# A nanobody against a DUF6875 domain-containing protein

The target was a DUF6875 domain-containing protein from Burkholderiaceae.

Target sequence, possibly one domain of the protein: MAMRPTQSEPLSFEEASVSKDLAKVISWIEHFLSNPHADLGRAGDVCPFARTAMLKQSFEFYLNHSESVQDLSRDIEMHMEQFHRSDTDHDIYRCRIVVPTHLEEAASAVEYVQKRLKPGFVERRLMVGQFYRGCEEPGLWNRHFRPLQSPVPLIAIRHMVPTDIAFLYNNERYTRTYLEEFGRRGHIALQQFEAAMETSK

Starting nanobody, numbered sequentially like the target: QVQLQESGGGLVQPGGSLRLSCAASGDIDIIFITGWYRQSPGKQRELVATIDFDDNASHVYSVKGRFTISRENAKNAWYLQMNSLKPEDTGVYYCHADLFFRGESWGQGTQVTVSS

Predicted structure:
Amino acid sequence: MAMRPTQSEPLSFEEASVSKDLAKVISWIEHFLSNPHADLGRAGDVCPFARTAMLKQSFEFYLNHSESVQDLSRDIEMHMEQFHRSDTDHDIYRCRIVVPTHLEEAASAVEYVQKRLKPGFVERRLMVGQFYRGCEEPGLWNRHFRPLQSPVPLIAIRHMVPTDIAFLYNNERYTRTYLEEFGRRGHIALQQFEAAMETSK
Amino acid sequence: QVQLQESGGGLVQPGGSLRLSCAASGDIDIIFITGWYRQSPGKQRELVATIDFDDNASHVYSVKGRFTISRENAKNAWYLQMNSLKPEDTGVYYCHADLFFRGESWGQGTQVTVSS
């Protein structure tokens, strides 16, 4: 019977900084996500939540030792359920970073897992993101910008927020779930998103 | 368009207290997350505290237990109660709002000086 190493507690920033992979992720959070970028297409930081999440110490770091995409997918489902059930204060800055370290095709694996599991995350009012070196997902405000390129392949898990309508609006089921969660605030956010997209011409 | 106006800054001795106020006007429905930032001499502007869209407050570690952010939704205002002030808290304090897909809005800043 195969045993997978299971990390039951997240690594802190200090603990994560001694891992080669997680040190690269922390540097990327500090120097890319938490700063403006010339190609972003709007003012502000690449990720508007990352600096606050760092200052609050709301990042949770995990190394994943799965050796197949199927095992990674199962582990990310377990993270989803645990993240959902452990929500004691609904910290919108809480972000779980899972770095697979034992996969040959880790970029393809995180891409596959994100797409497969997104519906289940959305049903739980969570978001799941895939990041890797060559990720071609375009930026919202500049289609030539590639905001999902990270130094190592990873999965990010966080709470859904009203501005996530930008990633949900093209799917009728996702939009319905979003509006059930956010009500009037969700409708306002959708209206502002649509107006912003029209003025980008 | 959202306009923000701070008040309540000033000169205070170490260990003292100040209460900062921010009033919002204009298109207030597009306000998403609100907060306070500060800029010390020679340093970059940094976050102090936020209130999210569900009225949950968050404080950075260096001010936790001494500063308290609060909001009065009926008045479109938020406040920063600053207790046990230290010389390191000296700086210009800015109220801030993230706006849905419209960037952000800043106040003009209010000076807080803590001198021994």

All structures and changes in binding described here came from computation, and none was measured.

## The CDR loops and the target surface around P162

Trial 1 made N56R+F100L in the starting nanobody. N56, in CDR2, had only grazed target D89 and H90, while F100, in CDR3, had rested against target P162, R185, I188, A189 and Q192. By the model, the variant was more likely to bind, and it became the running best. R56 now lay against target H90, L100 kept only target A189 and Q192, and binder R102 gained target A196. Arginine's reach may have helped, or leucine may have fitted more easily beside the target helix, but the two edits were not tested apart.

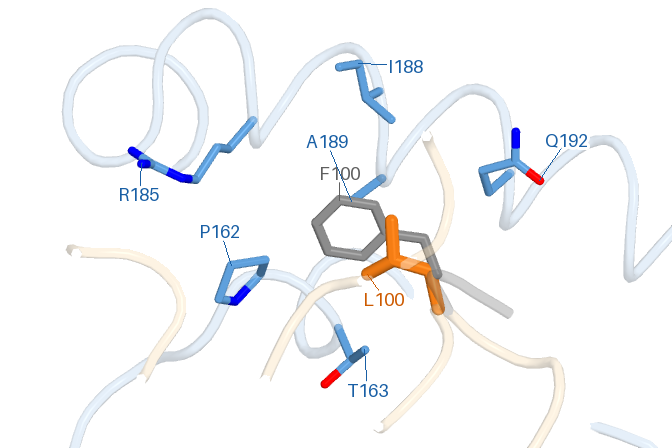
F100L beside target P162, R185, A189 and Q192, with the old side chain in gray, the new one in orange and target residues in blue. Throughout, dashed lines are the polar contacts of just the one model drawn; the description keeps to bonds found in a majority of the models.

Trial 2 applied D52E+F53Y+F101Y to that design. In CDR2, D52 had touched target I92, and F53 had met target I92, V161, P162, F182 and R185. In CDR3, F101 had sat among target W141, T163, I165, A189, Q192 and F193. The model judged this variant far less likely to bind, and it was dropped. E52 still touched target I92, Y53 lost target I92 and V161, and Y101 lost target A189 while hydrogen-bonding to the target backbone at T163. Burying a hydroxyl in that largely nonpolar pocket may have cost more than the bond returned.

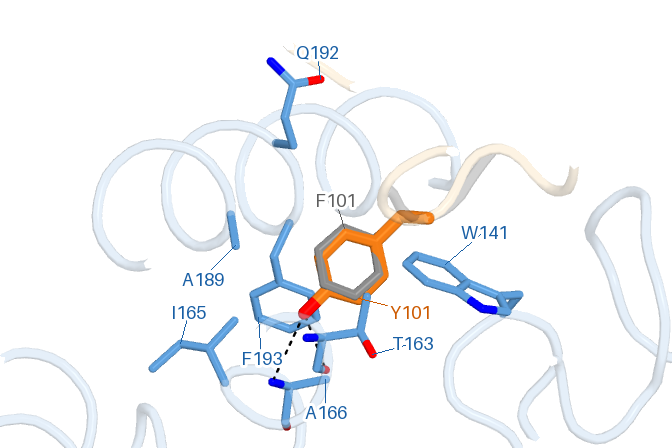
F101Y among target W141, T163, I165, A189 and F193.

Trial 3 combined I30L+I33Y+D52N. The CDR1 residues I30 and I33 had touched target Q192 and F49 respectively, and D52 had touched target I92. Binding became far less likely in the model, so the running best stood. The nanobody shifted: L30 only skimmed the target, Y33 met target I92, and N52 had no lasting contact. Binder F32 also lost target F49 and T163. The larger ring at position 33 may have pushed the loops out of place.

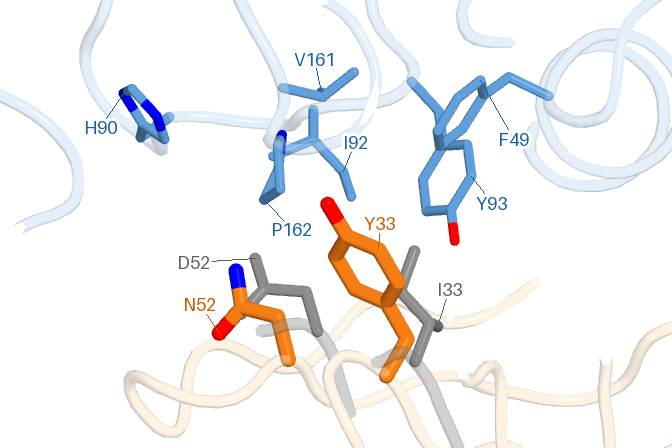
I33Y+D52N near target F49, I92 and Y93.

In trial 4, I30Y+D52S+R56E replaced residues that had touched target Q192, I92 and H90, respectively. The result was far less likely to bind, by the model, and was not kept. Y30 added a hydrogen bond to target Q192 and S52 stayed against target I92, but E56 had no stable partner. Glutamate may have been repelled by the target loop carrying the acidic D89 and D91, though the other edits could also have contributed.

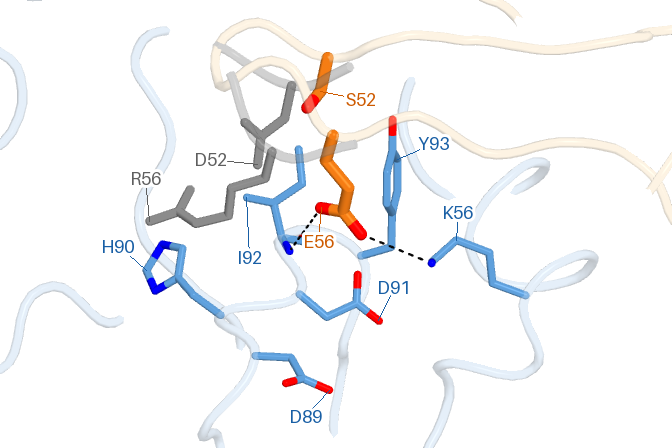
R56E+D52S beside target D89, H90, D91 and I92.

Trial 5 introduced F32G+L100S. F32, in CDR1, had covered target F49, P162 and T163, and L100 had met target A189 and Q192. The model rated the pair far less likely to bind, and both edits were discarded. G32 made no persistent contact, and S100 merely brushed target T163 and Q192. Although binder I31 gained target I188 and A189, this probably could not make up for removing two hydrophobic side chains that had shielded the target surface from water.

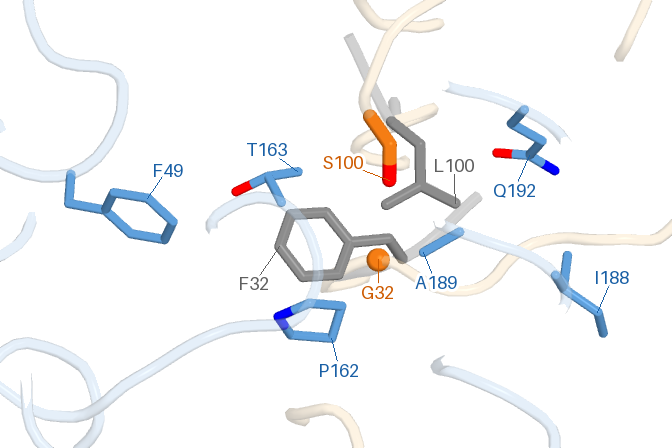
L100S+F32G with target F49, P162, T163, A189 and Q192.

## CDR2 and the target patch at F49

Trial 6 made F53L+S58A in CDR2. F53 had spanned target I92, V161, P162, F182 and R185, with a hydrogen bond from its backbone to that arginine, and S58 had hydrogen-bonded to target K56. This design came out far less likely to bind in the model and was set aside. A58 lay against target K56 and Y93, but L53 touched only target R185 and lost the backbone bond. Leucine is hydrophobic too, yet it apparently could not cover the patch as a broad, flat ring had.

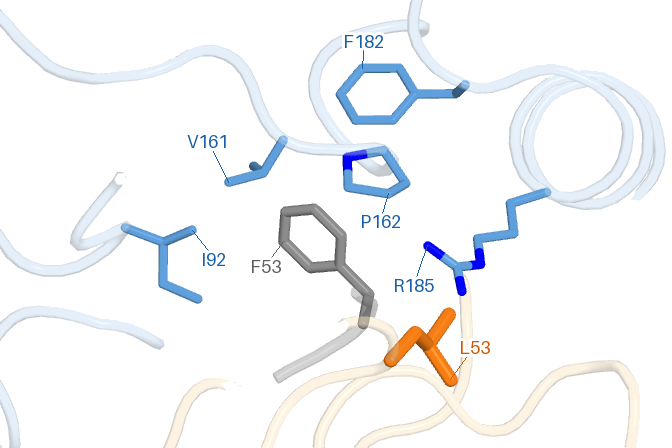
F53L with target I92, V161, P162, F182 and R185.

Trial 7 tested I33L+D98N. I33 had leaned on target F49, and D98, in CDR3, had just reached target P48. The model found the variant more likely to bind, making it the running best. L33 and N98 kept those same contacts, while binder S58 settled against target K56 and binder E104 against target G44. Differently placed branching or the removal of a negative charge may have improved the fit, but the edited residues' own contacts did not explain the gain.

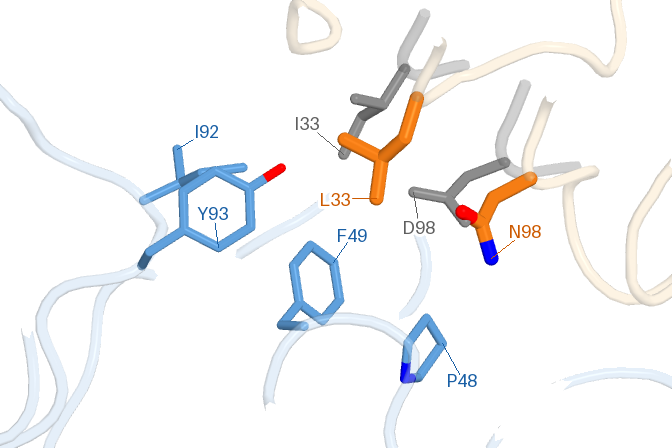
I33L+D98N near target P48, F49, I92 and Y93.

Trial 8 brought together F32D+F53Y+S58A. F32 had touched target F49 and T163, F53 had occupied the patch between target I92 and R185, and S58 had bonded to target K56. By the model, binding was far less likely, and the running best was unchanged. D32 formed a salt bridge with target R185 in place of the ring's contacts, Y53 touched only that same arginine, and A58 met target K56 and Y93. The new charge pair was plausibly a poor exchange for the lost nonpolar packing.

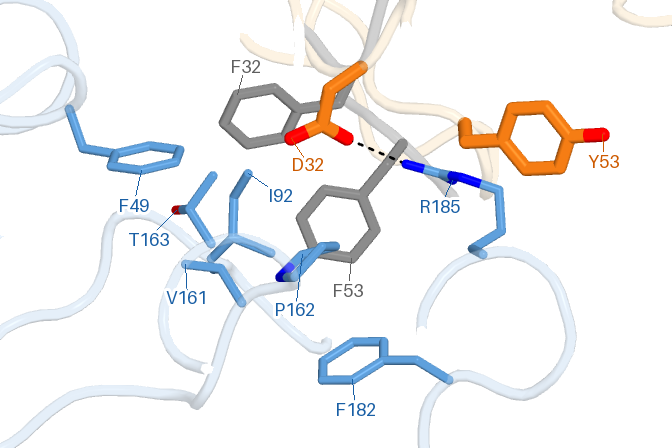
F53Y+F32D with target F49, I92, T163 and R185.

Trial 9 paired L33F+F101Y. L33 had touched target F49, and F101 had filled the pocket lined by target W141, I165, A166 and F193. The variant was far less likely to bind, according to the model, and was dropped. No reliable arrangement of the complex emerged, so new contacts could not be read. Both edits added bulk, which made crowding a possible cause.

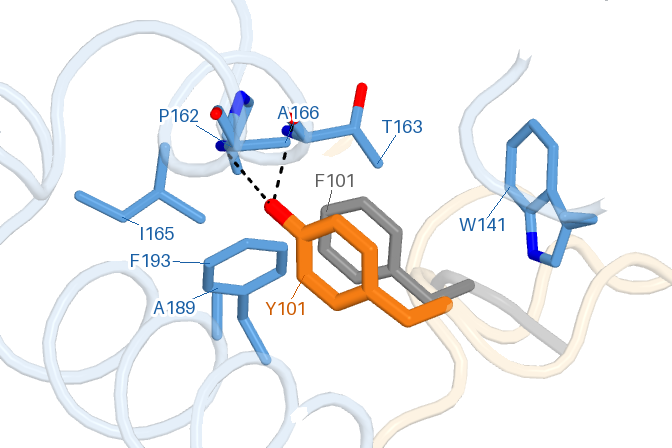
F101Y with target W141, I165, A166 and F193.

## CDR3, the target loop at G44 and the helix around Q192

Trial 10 made R56T+G103L+E104L. R56 had lain against target H90. In CDR3, G103 had grazed target R42 and A43, and E104 had rested on target A43 and G44. The model made this design far less likely to bind, and it went no further. T56 only brushed target D89, L103 had no stable contact, and L104 scarcely reached target G44. Contact with both target loops had thinned, suggesting that added hydrophobic side chains offered little without a surface to bury against.

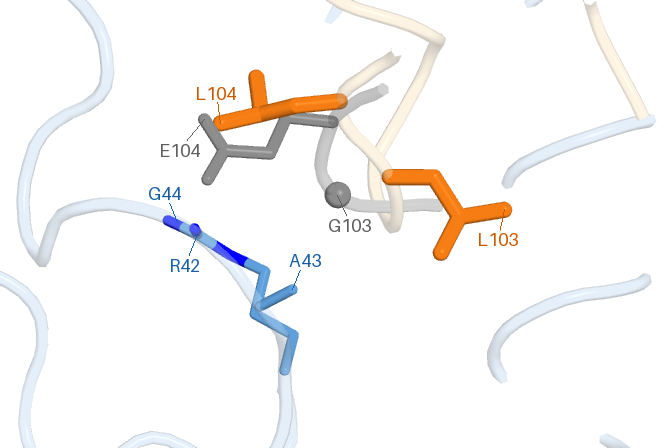
E104L+G103L beside target R42, A43 and G44.

In trial 11, the edits were R102L+E104H. R102 had touched target A196, and E104 had touched target A43 and G44. Modelled binding became far less likely, so neither edit was retained. L102 met target Q192, H104 lost hold of the target loop, and the nanobody moved, taking binder I30 off target Q192 and binder F32 off target F49. The two long, charged residues may have helped position the whole binding face.

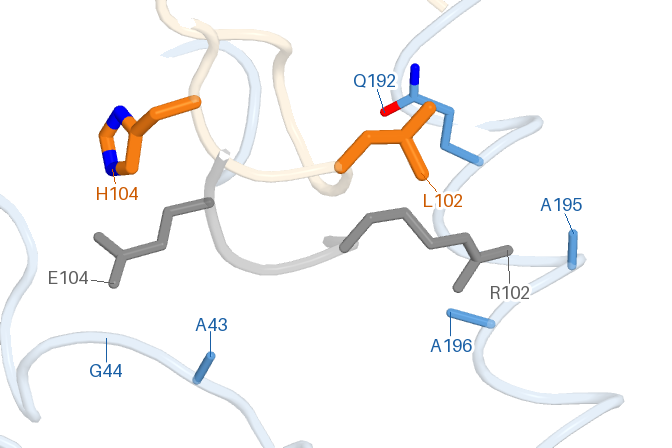
R102L+E104H with target A43, G44, Q192 and A196.

Trial 12 introduced F53P+L100I+F101R. F53 had covered the patch around target P162 and R185, L100 had touched target A189 and Q192, and F101 had sat in the pocket by target W141 and F193. The model considered the variant far less likely to bind, and the running best held. The complex could not be placed with confidence. Losing both aromatic rings, constraining the CDR2 backbone with proline and offering a charge to a nonpolar pocket were all plausible costs.

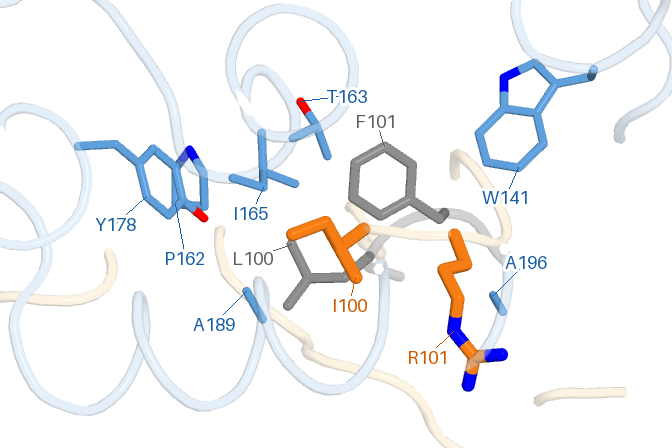
F101R+L100I with target W141, T163, I165 and A189.

Trial 13 tested G103F+E104I, where G103 had skimmed target R42 and A43 and E104 had lain on target A43 and G44. This pair was far less likely to bind, by the model, and was discarded. The predicted placement was too uncertain to give contacts. Together with trial 10, it suggested that bulky hydrophobic residues suited this stretch poorly, perhaps because CDR3 needed glycine's flexibility or glutamate's contact with the target loop.

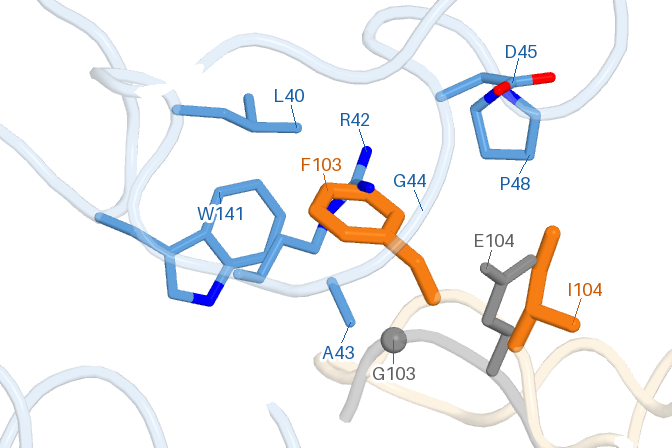
G103F+E104I laid onto the earlier design's pose, near target R42, A43, G44 and D45.

## The loops on either side of target R185

Trial 14 combined F53Y+D54L+S58A in CDR2. F53 had touched target I92, V161, P162, F182 and R185, D54 had lacked a steady partner, and S58 had hydrogen-bonded to target K56. By the model, this design was more likely to bind, and it became the running best. Y53 kept target I92, P162 and R185, along with the backbone hydrogen bond. L54 grazed target H90 and I92, A58 rested on target K56, and binder E104 gained a hydrogen bond to the target backbone at G44.

Trial 8 had made F53Y+S58A in the same parent, with F32D instead of D54L. The contrast suggested that F32D had hurt, that D54L had helped, or both. Removing a negative charge near the target's acidic loop was one possible benefit.

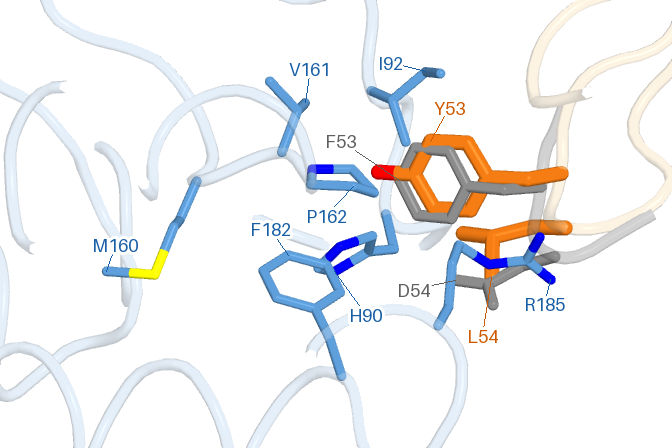
F53Y+D54L with target H90, I92, P162 and R185.

Trial 15 applied Y53T+N98Q to that design. Y53 had bridged target I92, P162 and R185, and N98 had lightly touched target P48. The model rated binding far less likely, and the edits were dropped. The nanobody shifted, with T53 touching only target R185 and losing its backbone bond, while Q98 brushed target P48 and F49. As with leucine earlier, a smaller side chain at position 53 seemed unable to do the ring's job.

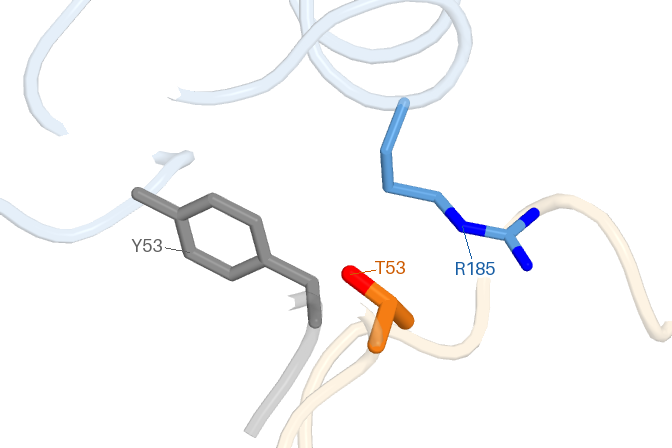
Y53T beside target R185, with the old binder laid onto the new pose.

Trial 16 made L33F+Y53F. L33 had touched target F49, and Y53 had touched target I92, P162 and R185. The variant emerged from the model far less likely to bind, leaving the running best in place. There was no dependable structure to inspect. Because F53 had served in earlier running bests, L33F was the likelier cause, though it was never tested alone. Trials 3 and 9 were also consistent with too little room for a ring at position 33.

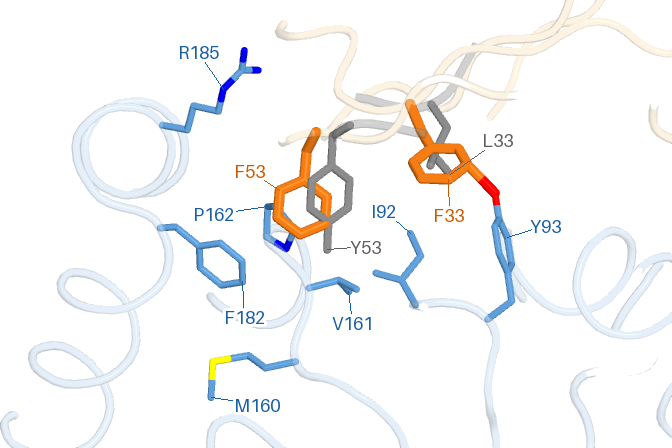
Y53F+L33F with target I92, Y93, P162 and R185.

Trial 17 tested L100R+R102H. L100 had touched target A189 and Q192, while R102 had hydrogen-bonded to target Q192 and lain against target A196. Binding was far less likely by the model, and the variant was not kept. Its position on the target was uncertain, so contacts offered no explanation. Arginine at position 100 might have been repelled by target R185, and histidine might have been too short to replace R102.

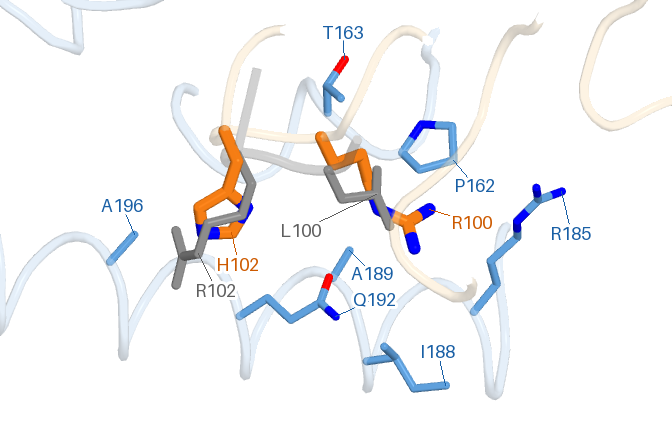
L100R+R102H with target R185, A189, Q192 and A196.

## The whole interface

The best design overall came from trial 14 and carried I33L+F53Y+D54L+N56R+S58A+D98N+F100L. By the model, it was far more likely to bind than the starting nanobody, and its interface was predicted with confidence.

Its sequence was: QVQLQESGGGLVQPGGSLRLSCAASGDIDIIFLTGWYRQSPGKQRELVATIDYLDRAAHVYSVKGRFTISRENAKNAWYLQMNSLKPEDTGVYYCHANLLFRGESWGQGTQVTVSS

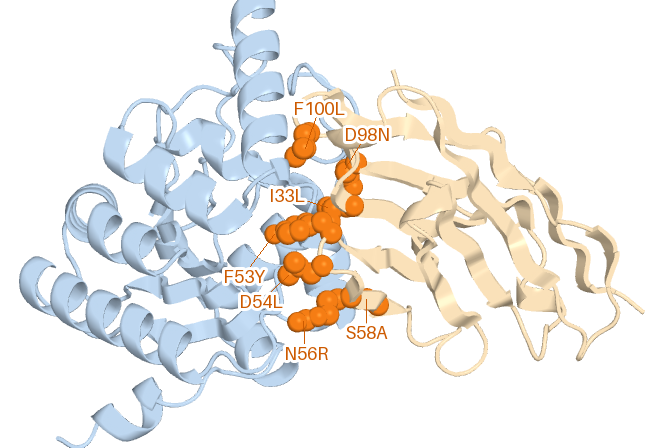
The whole final complex, with the target in pale blue, the binder in pale orange and side chains that differ from the start as orange spheres.

The predictions favored a hydrophobic core built on three binder rings. F101 filled the pocket formed by target L140, W141, I165, F193 and their neighbors, F32 lay on target F49 and T163, and phenylalanine or tyrosine at position 53 spanned target I92, P162 and R185. Medium-sized aliphatic residues suited the adjoining sites, with binder L33 on target F49 and binder L100 on target A189 and Q192.

Around that core, the favored design held polar contacts: binder D29 formed a salt bridge with target R184, binder R102 hydrogen-bonded to target Q192, and binder R56 and E104 bonded to the target backbone at D89 and G44, respectively.

Edits always came in groups, so lessons about single positions remained inferences. On the binder, the predictions favored avoiding glycine or aspartate at 32, rings at 33, non-aromatic residues at 53, an acid at 56, polar or charged replacements at 100 and 101, and bulky hydrophobic residues at 103 and 104. They generally favored preserving the nonpolar core over trading part of it for a new hydrogen bond or salt bridge.